# Side-chain substitutions in a nanobody against HypA

The surface covered by this nanobody consisted of one face of a helix and a neighboring β-strand near the C-terminus of HypA, a hydrogenase maturation factor from Bacteroidota. No binding was measured: all structures and outcomes described here came from computational prediction.

Target sequence: MKKKHMHELSIAVNIVEIAEEEAKRAGVGEVLEITLEIGSLSGIVREALEFALGEAKKDSVLQNSEIKITEIKAMAKCSSCGNEFEAREVYDPCTKCDNPFSDIISGKDLVVRSIVI

Starting nanobody: QVKLQQSGGGLVQPGGSLRLSCAASESGFYVLRMGWYRQAPGNQRELVATISIGGSTKYADSVKGRFTISRDNAKNTVYLQMNNLEPGDTAVYYCNLIEIRRTGLEVEYWGQGTQVTVSS

Predicted complex (target, then binder):
Amino acid sequence: MKKKHMHELSIAVNIVEIAEEEAKRAGVGEVLEITLEIGSLSGIVREALEFALGEAKKDSVLQNSEIKITEIKAMAKCSSCGNEFEAREVYDPCTKCDNPFSDIISGKDLVVRSIVI
Amino acid sequence: QVKLQQSGGGLVQPGGSLRLSCAASESGFYVLRMGWYRQAPGNQRELVATISIGGSTKYADSVKGRFTISRDNAKNTVYLQMNNLEPGDTAVYYCNLIEIRRTGLEVEYWGQGTQVTVSS
Repeated sequence: MKKKHMHELSIAVNIVEIAEEEAKRAGVGEVLEITLEIGSLSGIVREALEFALGEAKKDSVLQNSEIKITEIKAMAKCSSCGNEFEAREVYDPCTKCDNPFSDIISGKDLVVRSIVI
Repeated sequence: QVKLQQSGGGLVQPGGSLRLSCAASESGFYVLRMGWYRQAPGNQRELVATISIGGSTKYADSVKGRFTISRDNAKNTVYLQMNNLEPGDTAVYYCNLIEIRRTGLEVEYWGQGTQVTVSS
């Protein structure tokens, strides 16, 4: 098995599970729309995720949903000076003071942004 | 579960007034925002007004000064008071509610729609 495709498949299954839980809570059989955000440092290949979702959504509340995917740039915050900057890699130094220690504050993961029921 | 039930639409002459209501079933989660949207035939659905849980309001430019959004927390209900109605206000009006989860997930709900017709 290819480890990379298993990663995106597991993510797709989890996305379906989130949607199923919310649809069940609302007492509906279908979700109208789901919006996903892919962080630039997530390691997720968009095309692989789209393929995995195509399989995972079958016979689910997402089967006929509009699926919107947005890619976002990861942002970091310098632990020394507080500067916020785009992180192109996990250990990018601060663009203002060159401190190599920063926290990734966004863009490291896939996020389910919204669901329309 | 959250369900939105709308009422209050109808036929009115230009210059008239209507009050729309939207009752939300009890929510188990934080209600971030409620609002009203409208859709005329052949057009996309457009924002009319929103009200945050804190009471902050926003209005489309086309309705400012004529429409007022309000809420009754005790009844879990949002209202749209529409005064000085014009033929251009003719549309189906939809109530909208946004819950937010601790994860940051926004869950959006829509009412069934209420027809408003402004005709001489």

Residues are numbered sequentially along each chain, not by an antibody scheme.

In the starting model, the binder's CDR3 loop ran alongside the target strand. Binder E106 formed backbone hydrogen bonds with target R113 and I115, and binder E108 did so with I115 and I117. Between them, L105 and V107 reached toward target E22 on the helix, which also formed a salt bridge with binder R101. Each step was compared with the working design, the best sequence up to that point.

## Step 1: G104R, E106P and Y109I

Changing G to R at position 104, E to P at 106 and Y to I at 109, all in CDR3, was computed to be strongly unfavorable. G104 had grazed target R113, E106 had paired with the strand, and Y109 had rested against target I117. The variant could not be placed reliably. Proline lacks the amide hydrogen used in strand pairing, and arginine might repel R113, but no substitution was tested alone.

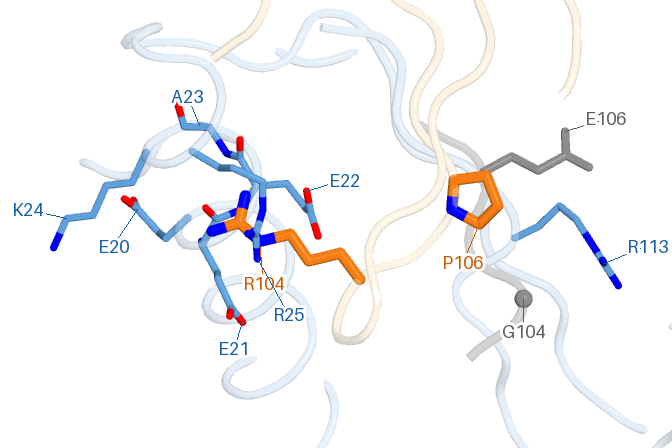
E106P and G104R overlaid on the earlier pose near target E22, R25 and R113, with old side chains gray, new ones orange and target residues blue. Only one of the repeated predictions is pictured each time, with dashes for its possible hydrogen bonds; the description keeps to bonds found in a majority of the models.

## Step 2: E108I

Predicted affinity was higher with E to I at position 108. Both residues made backbone hydrogen bonds to target I115 and I117 and lay against V116. Isoleucine probably offered that valine a better nonpolar partner, and its β-branched shape suits an extended strand. This variant became the working design.

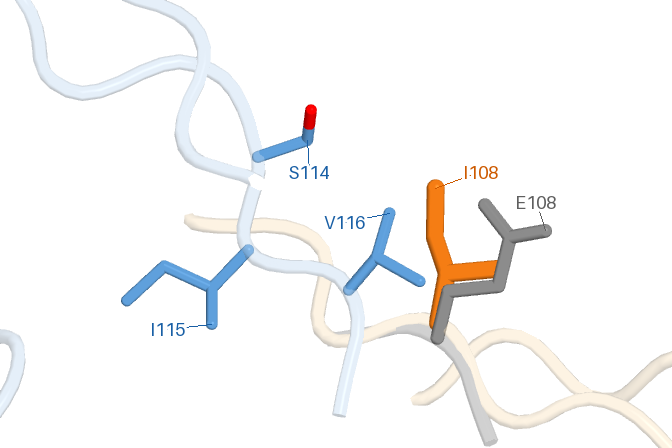
E108I beside target S114, I115 and V116.

## Step 3: L105Q

With L to Q at position 105, predicted affinity was much lower. The leucine had nestled between helix and strand, touching target E22, V112, S114 and I115, whereas the glutamine variant had no dependable binding position. A polar amide was probably costly to bury in this largely nonpolar recess.

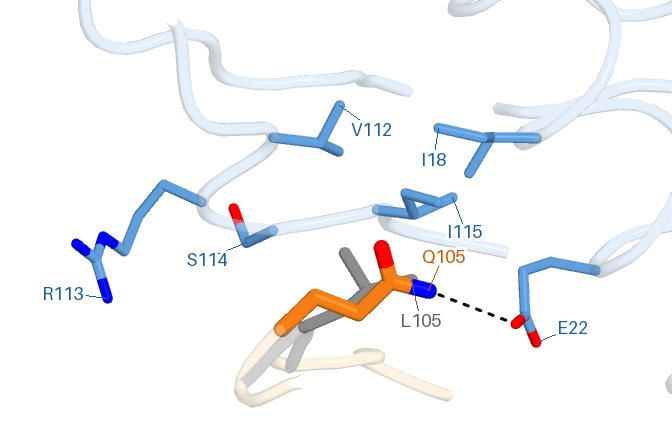
L105Q among target I18, E22, V112 and I115.

## Step 4: E106Y

The substitution of E to Y at position 106 was computed to be highly unfavorable. Besides pairing with the strand, the glutamate had lain against target S114, and with tyrosine the binder's placement became uncertain. The bulky ring may have fitted poorly there, although the contacts did not establish a cause.

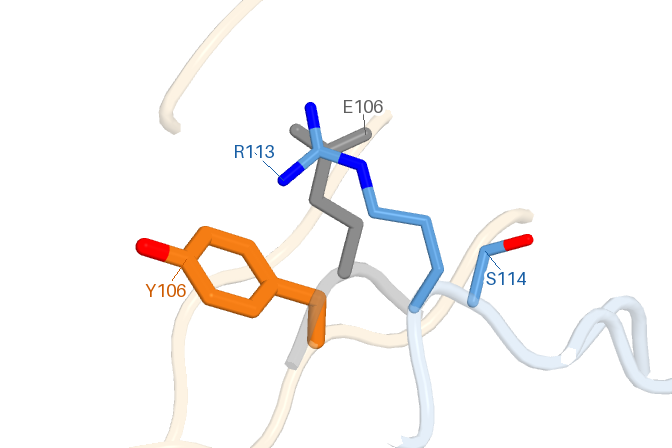
E106Y superimposed on the earlier pose, beside target R113 and S114.

## Step 5: L105E

Predicted affinity was far lower for L to E at position 105. No credible complex emerged to replace the leucine's contacts with helix and strand. Like glutamine, glutamate presumably suited the nonpolar recess poorly, and it would also have brought a negative charge close to target E22.

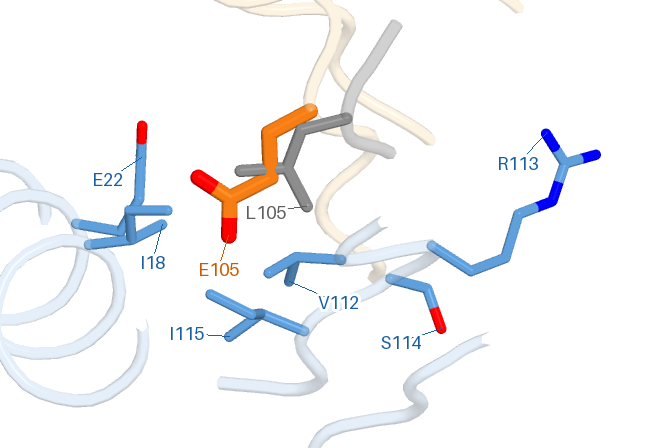
L105E overlaid on the earlier pose, among target I18, E22, V112 and I115.

## Step 6: G28S, R101T and E106D

Together, G to S at position 28, R to T at 101 and E to D at 106 were computed to be unfavorable. Position 28, in CDR1, had no lasting contact with HypA in either form. Binder D106 kept the strand pairing and gained a salt bridge to target R113, while T101 only brushed target E22, which arginine had held by a salt bridge. That loss may have outweighed the gain, but the effects were not separated.

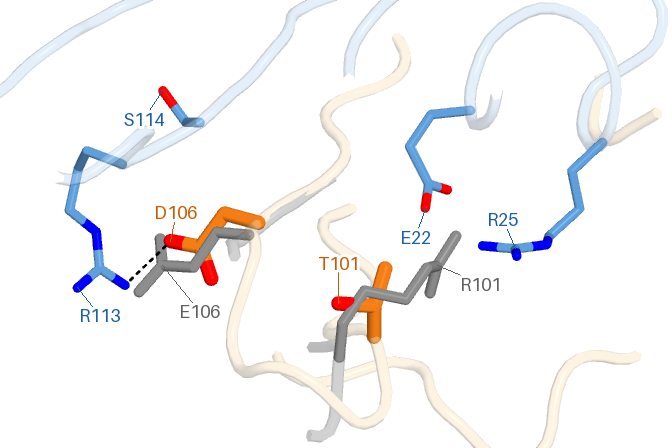
E106D and R101T with target E22, R25, R113 and S114.

## Step 7: V107I

The change of V to I at position 107 was computed to be favorable. Valine had touched target E22 and I117, and isoleucine reached I115 as well. Its extra carbon probably filled the space between helix and strand more fully while preserving β-branching. It joined I108 in the working design.

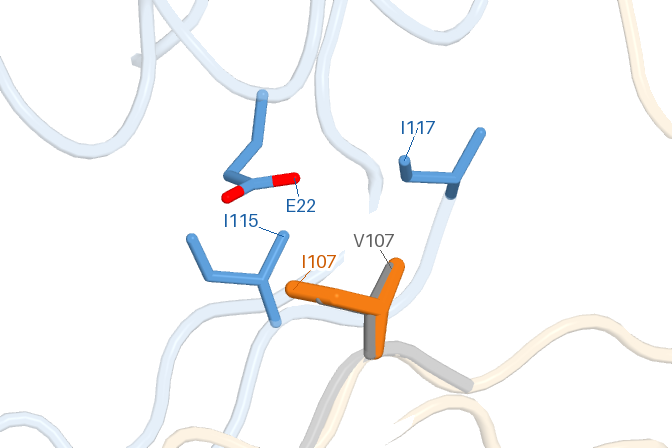
V107I next to target E22, I115 and I117.

## Step 8: S56T

Predicted affinity was essentially unchanged by S to T at position 56. Neither residue at this CDR2 site engaged the target consistently, so the added methyl group had no evident partner. Serine was retained.

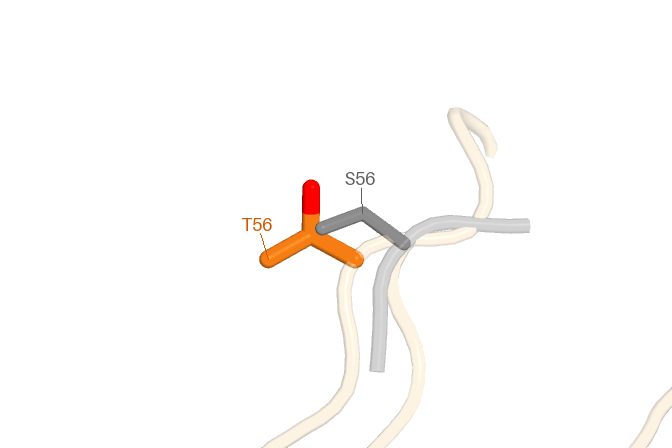
S56T, with no target residue near enough to be drawn.

## Step 9: R101P

Replacing R with P at position 101 gave lower predicted affinity. The arginine had lain against target E22 and R25, forming a salt bridge with the former despite the like charge of the latter. Proline skimmed both, and binder F29 gained contact with R25. As with threonine in step 6, losing the salt bridge was a plausible cost, and proline may also have constrained the loop.

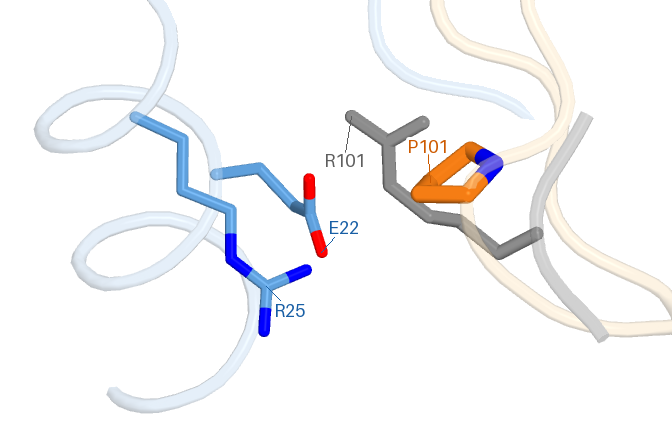
R101P opposite target E22 and R25.

## Step 10: I108M

At position 108, I to M was computed to be unfavorable. The backbone hydrogen bonds and the contact with target V116 persisted, so the contacts alone gave no explanation. Methionine is nonpolar but flexible and unbranched, and it may have supported the strand conformation less well.

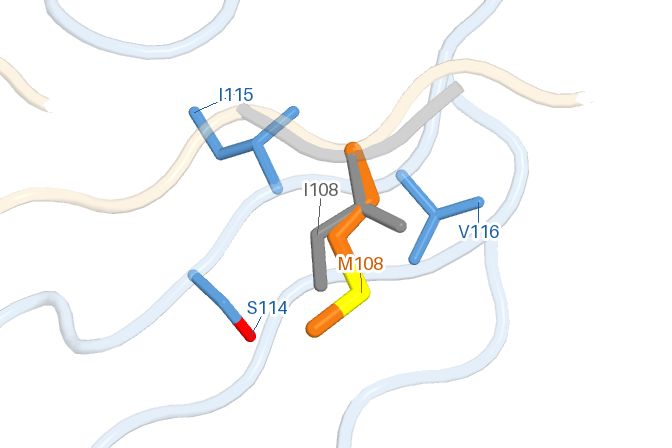
I108M alongside target S114, I115 and V116.

## Step 11: I108T

Predicted affinity was lower for I to T at position 108. Threonine preserved the same contacts and the β-branch, but presented a smaller, more polar surface to target V116. Taken with glutamate and methionine, this suggested that the site preferred branching and hydrophobicity together.

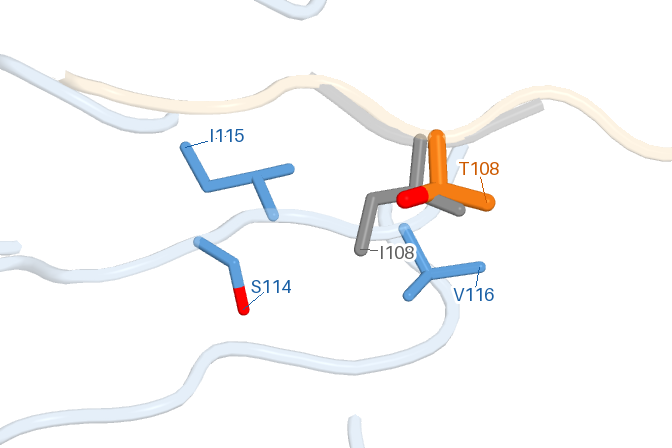
I108T near target S114, I115 and V116.

## Step 12: L105F

The substitution of L to F at position 105 was computed to be unfavorable. Phenylalanine kept the leucine's partners and added target R113, while binder Y109 gained a hydrogen bond to target R25. However, binder R101 no longer lay against R25, and I107 lost touch with E22. The recess seemed to accept a larger nonpolar group more readily than a polar one, but at the expense of neighboring contacts.

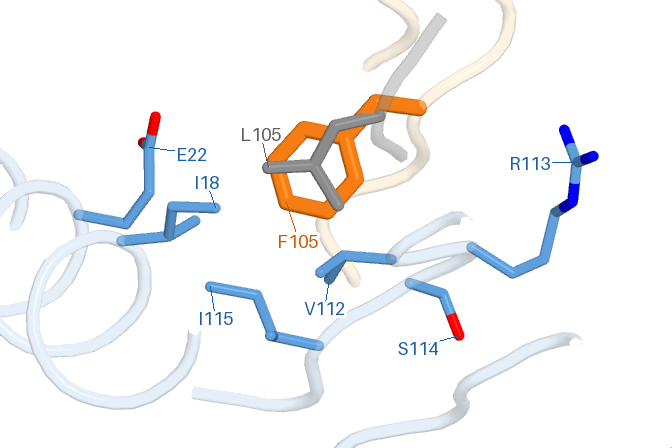
L105F surrounded by target I18, E22, V112, R113 and I115.

## Step 13: E106S, I108W and Y109V

Predicted affinity was much lower when E to S at position 106, I to W at 108 and Y to V at 109 were combined. The original residues had lined the target strand from R113 to I117, and without them the model found no convincing arrangement. Tryptophan may have crowded target V116, or valine covered I117 less well, but the cause could not be isolated.

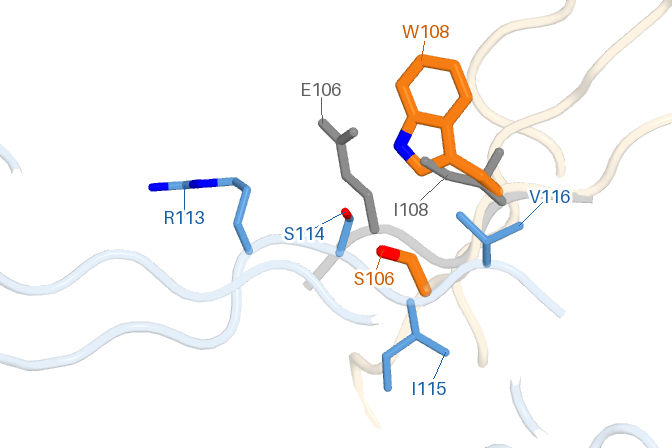
I108W and E106S superimposed on the earlier pose, along target R113 to V116.

## Step 14: I107R

Changing I to R at position 107 was computed to be strongly unfavorable. Arginine still touched target I115 and I117, and it formed both a salt bridge and a hydrogen bond to the backbone at target E22. Meanwhile, binder L105 lost contact with S114, and R101 no longer rested on R25. The new polar bonds apparently did not repay the cost of placing a long, charged side chain where compact nonpolar ones had fitted.

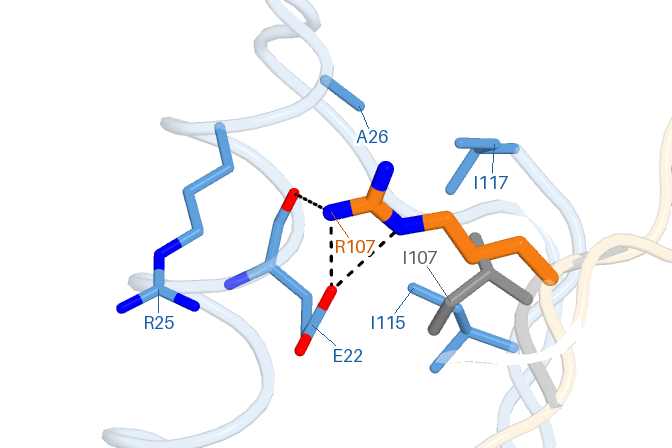
I107R among target E22, R25, A26, I115 and I117.

## Step 15: L32D, E106L and I108H

The combination of L to D at position 32, E to L at 106 and I to H at 108 gave lower predicted affinity. Position 32, in CDR1, stayed clear of the target. L106 and H108 retained their predecessors' contacts, but binder Y109 lost its contact with target I117. Histidine would fit the pattern of poorer replacements for I108, though its share of the effect was unknown.

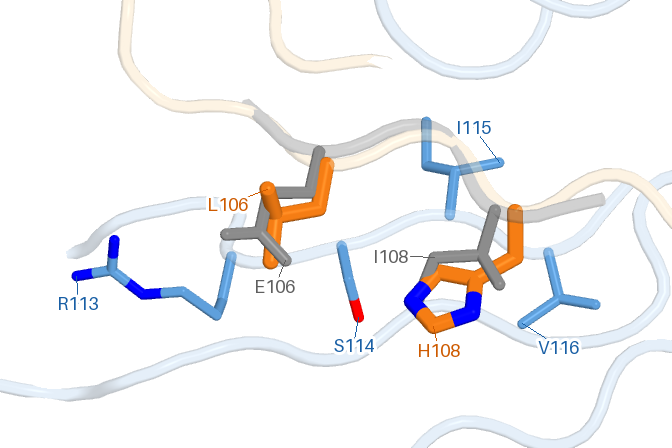
I108H and E106L beside target R113 to V116.

## Step 16: L32D, I53S and E99L

Predicted affinity was much higher with L to D at position 32, I to S at 53 and E to L at 99. These sites, in CDR1, CDR2 and CDR3 respectively, made no persistent target contact before or after. Elsewhere, close contacts were lost between binder Q1 and target A26, R101 and R25, and I107 and I115, so the interface did not explain the gain. The substitutions may have altered how the loops supported CDR3, but none could be credited individually. All three were carried forward.

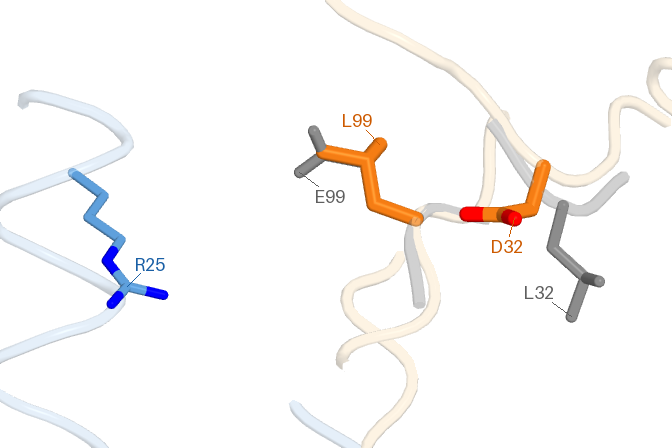
E99L and L32D, shown with target R25.

## The resulting design

The best design overall came from step 16 and carried L32D, I53S, E99L, V107I and E108I. Its interface was modelled with confidence, and its predicted affinity was much higher than that of the starting nanobody.

Final nanobody: QVKLQQSGGGLVQPGGSLRLSCAASESGFYVDRMGWYRQAPGNQRELVATISSGGSTKYADSVKGRFTISRDNAKNTVYLQMNNLEPGDTAVYYCNLILIRRTGLEIIYWGQGTQVTVSS

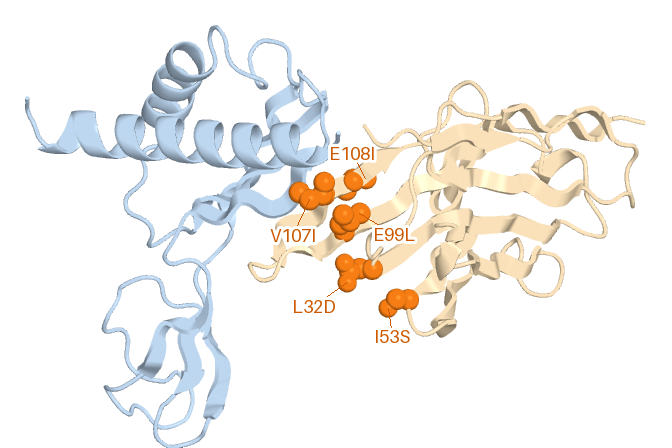
The final complex, with the target pale blue, the binder pale orange and side chains that differ from the start as orange spheres.

## What this surface asked of a binder

The predictions favored a CDR3 that paired with the target strand through the backbones of positions 106 and 108. They preferred leucine at 105 in the recess between helix and strand, isoleucine at 107 against target E22 and I117, and isoleucine at 108 against V116. Arginine at 101 supplied a salt bridge to E22. Glutamate at 106 and tyrosine at 109 were retained, although replacements for the tyrosine were tested only in combination. Outside the contact surface, D32, S53 and L99 were favored as a set.

The predictions argued against polar, charged or aromatic residues at 105, tyrosine at 106, arginine at 107, proline at 101, and polar or unbranched residues at 108. Additional contacts were not enough in themselves: the modelled interface favored an intact strand pairing with nonpolar side chains of the right size along it.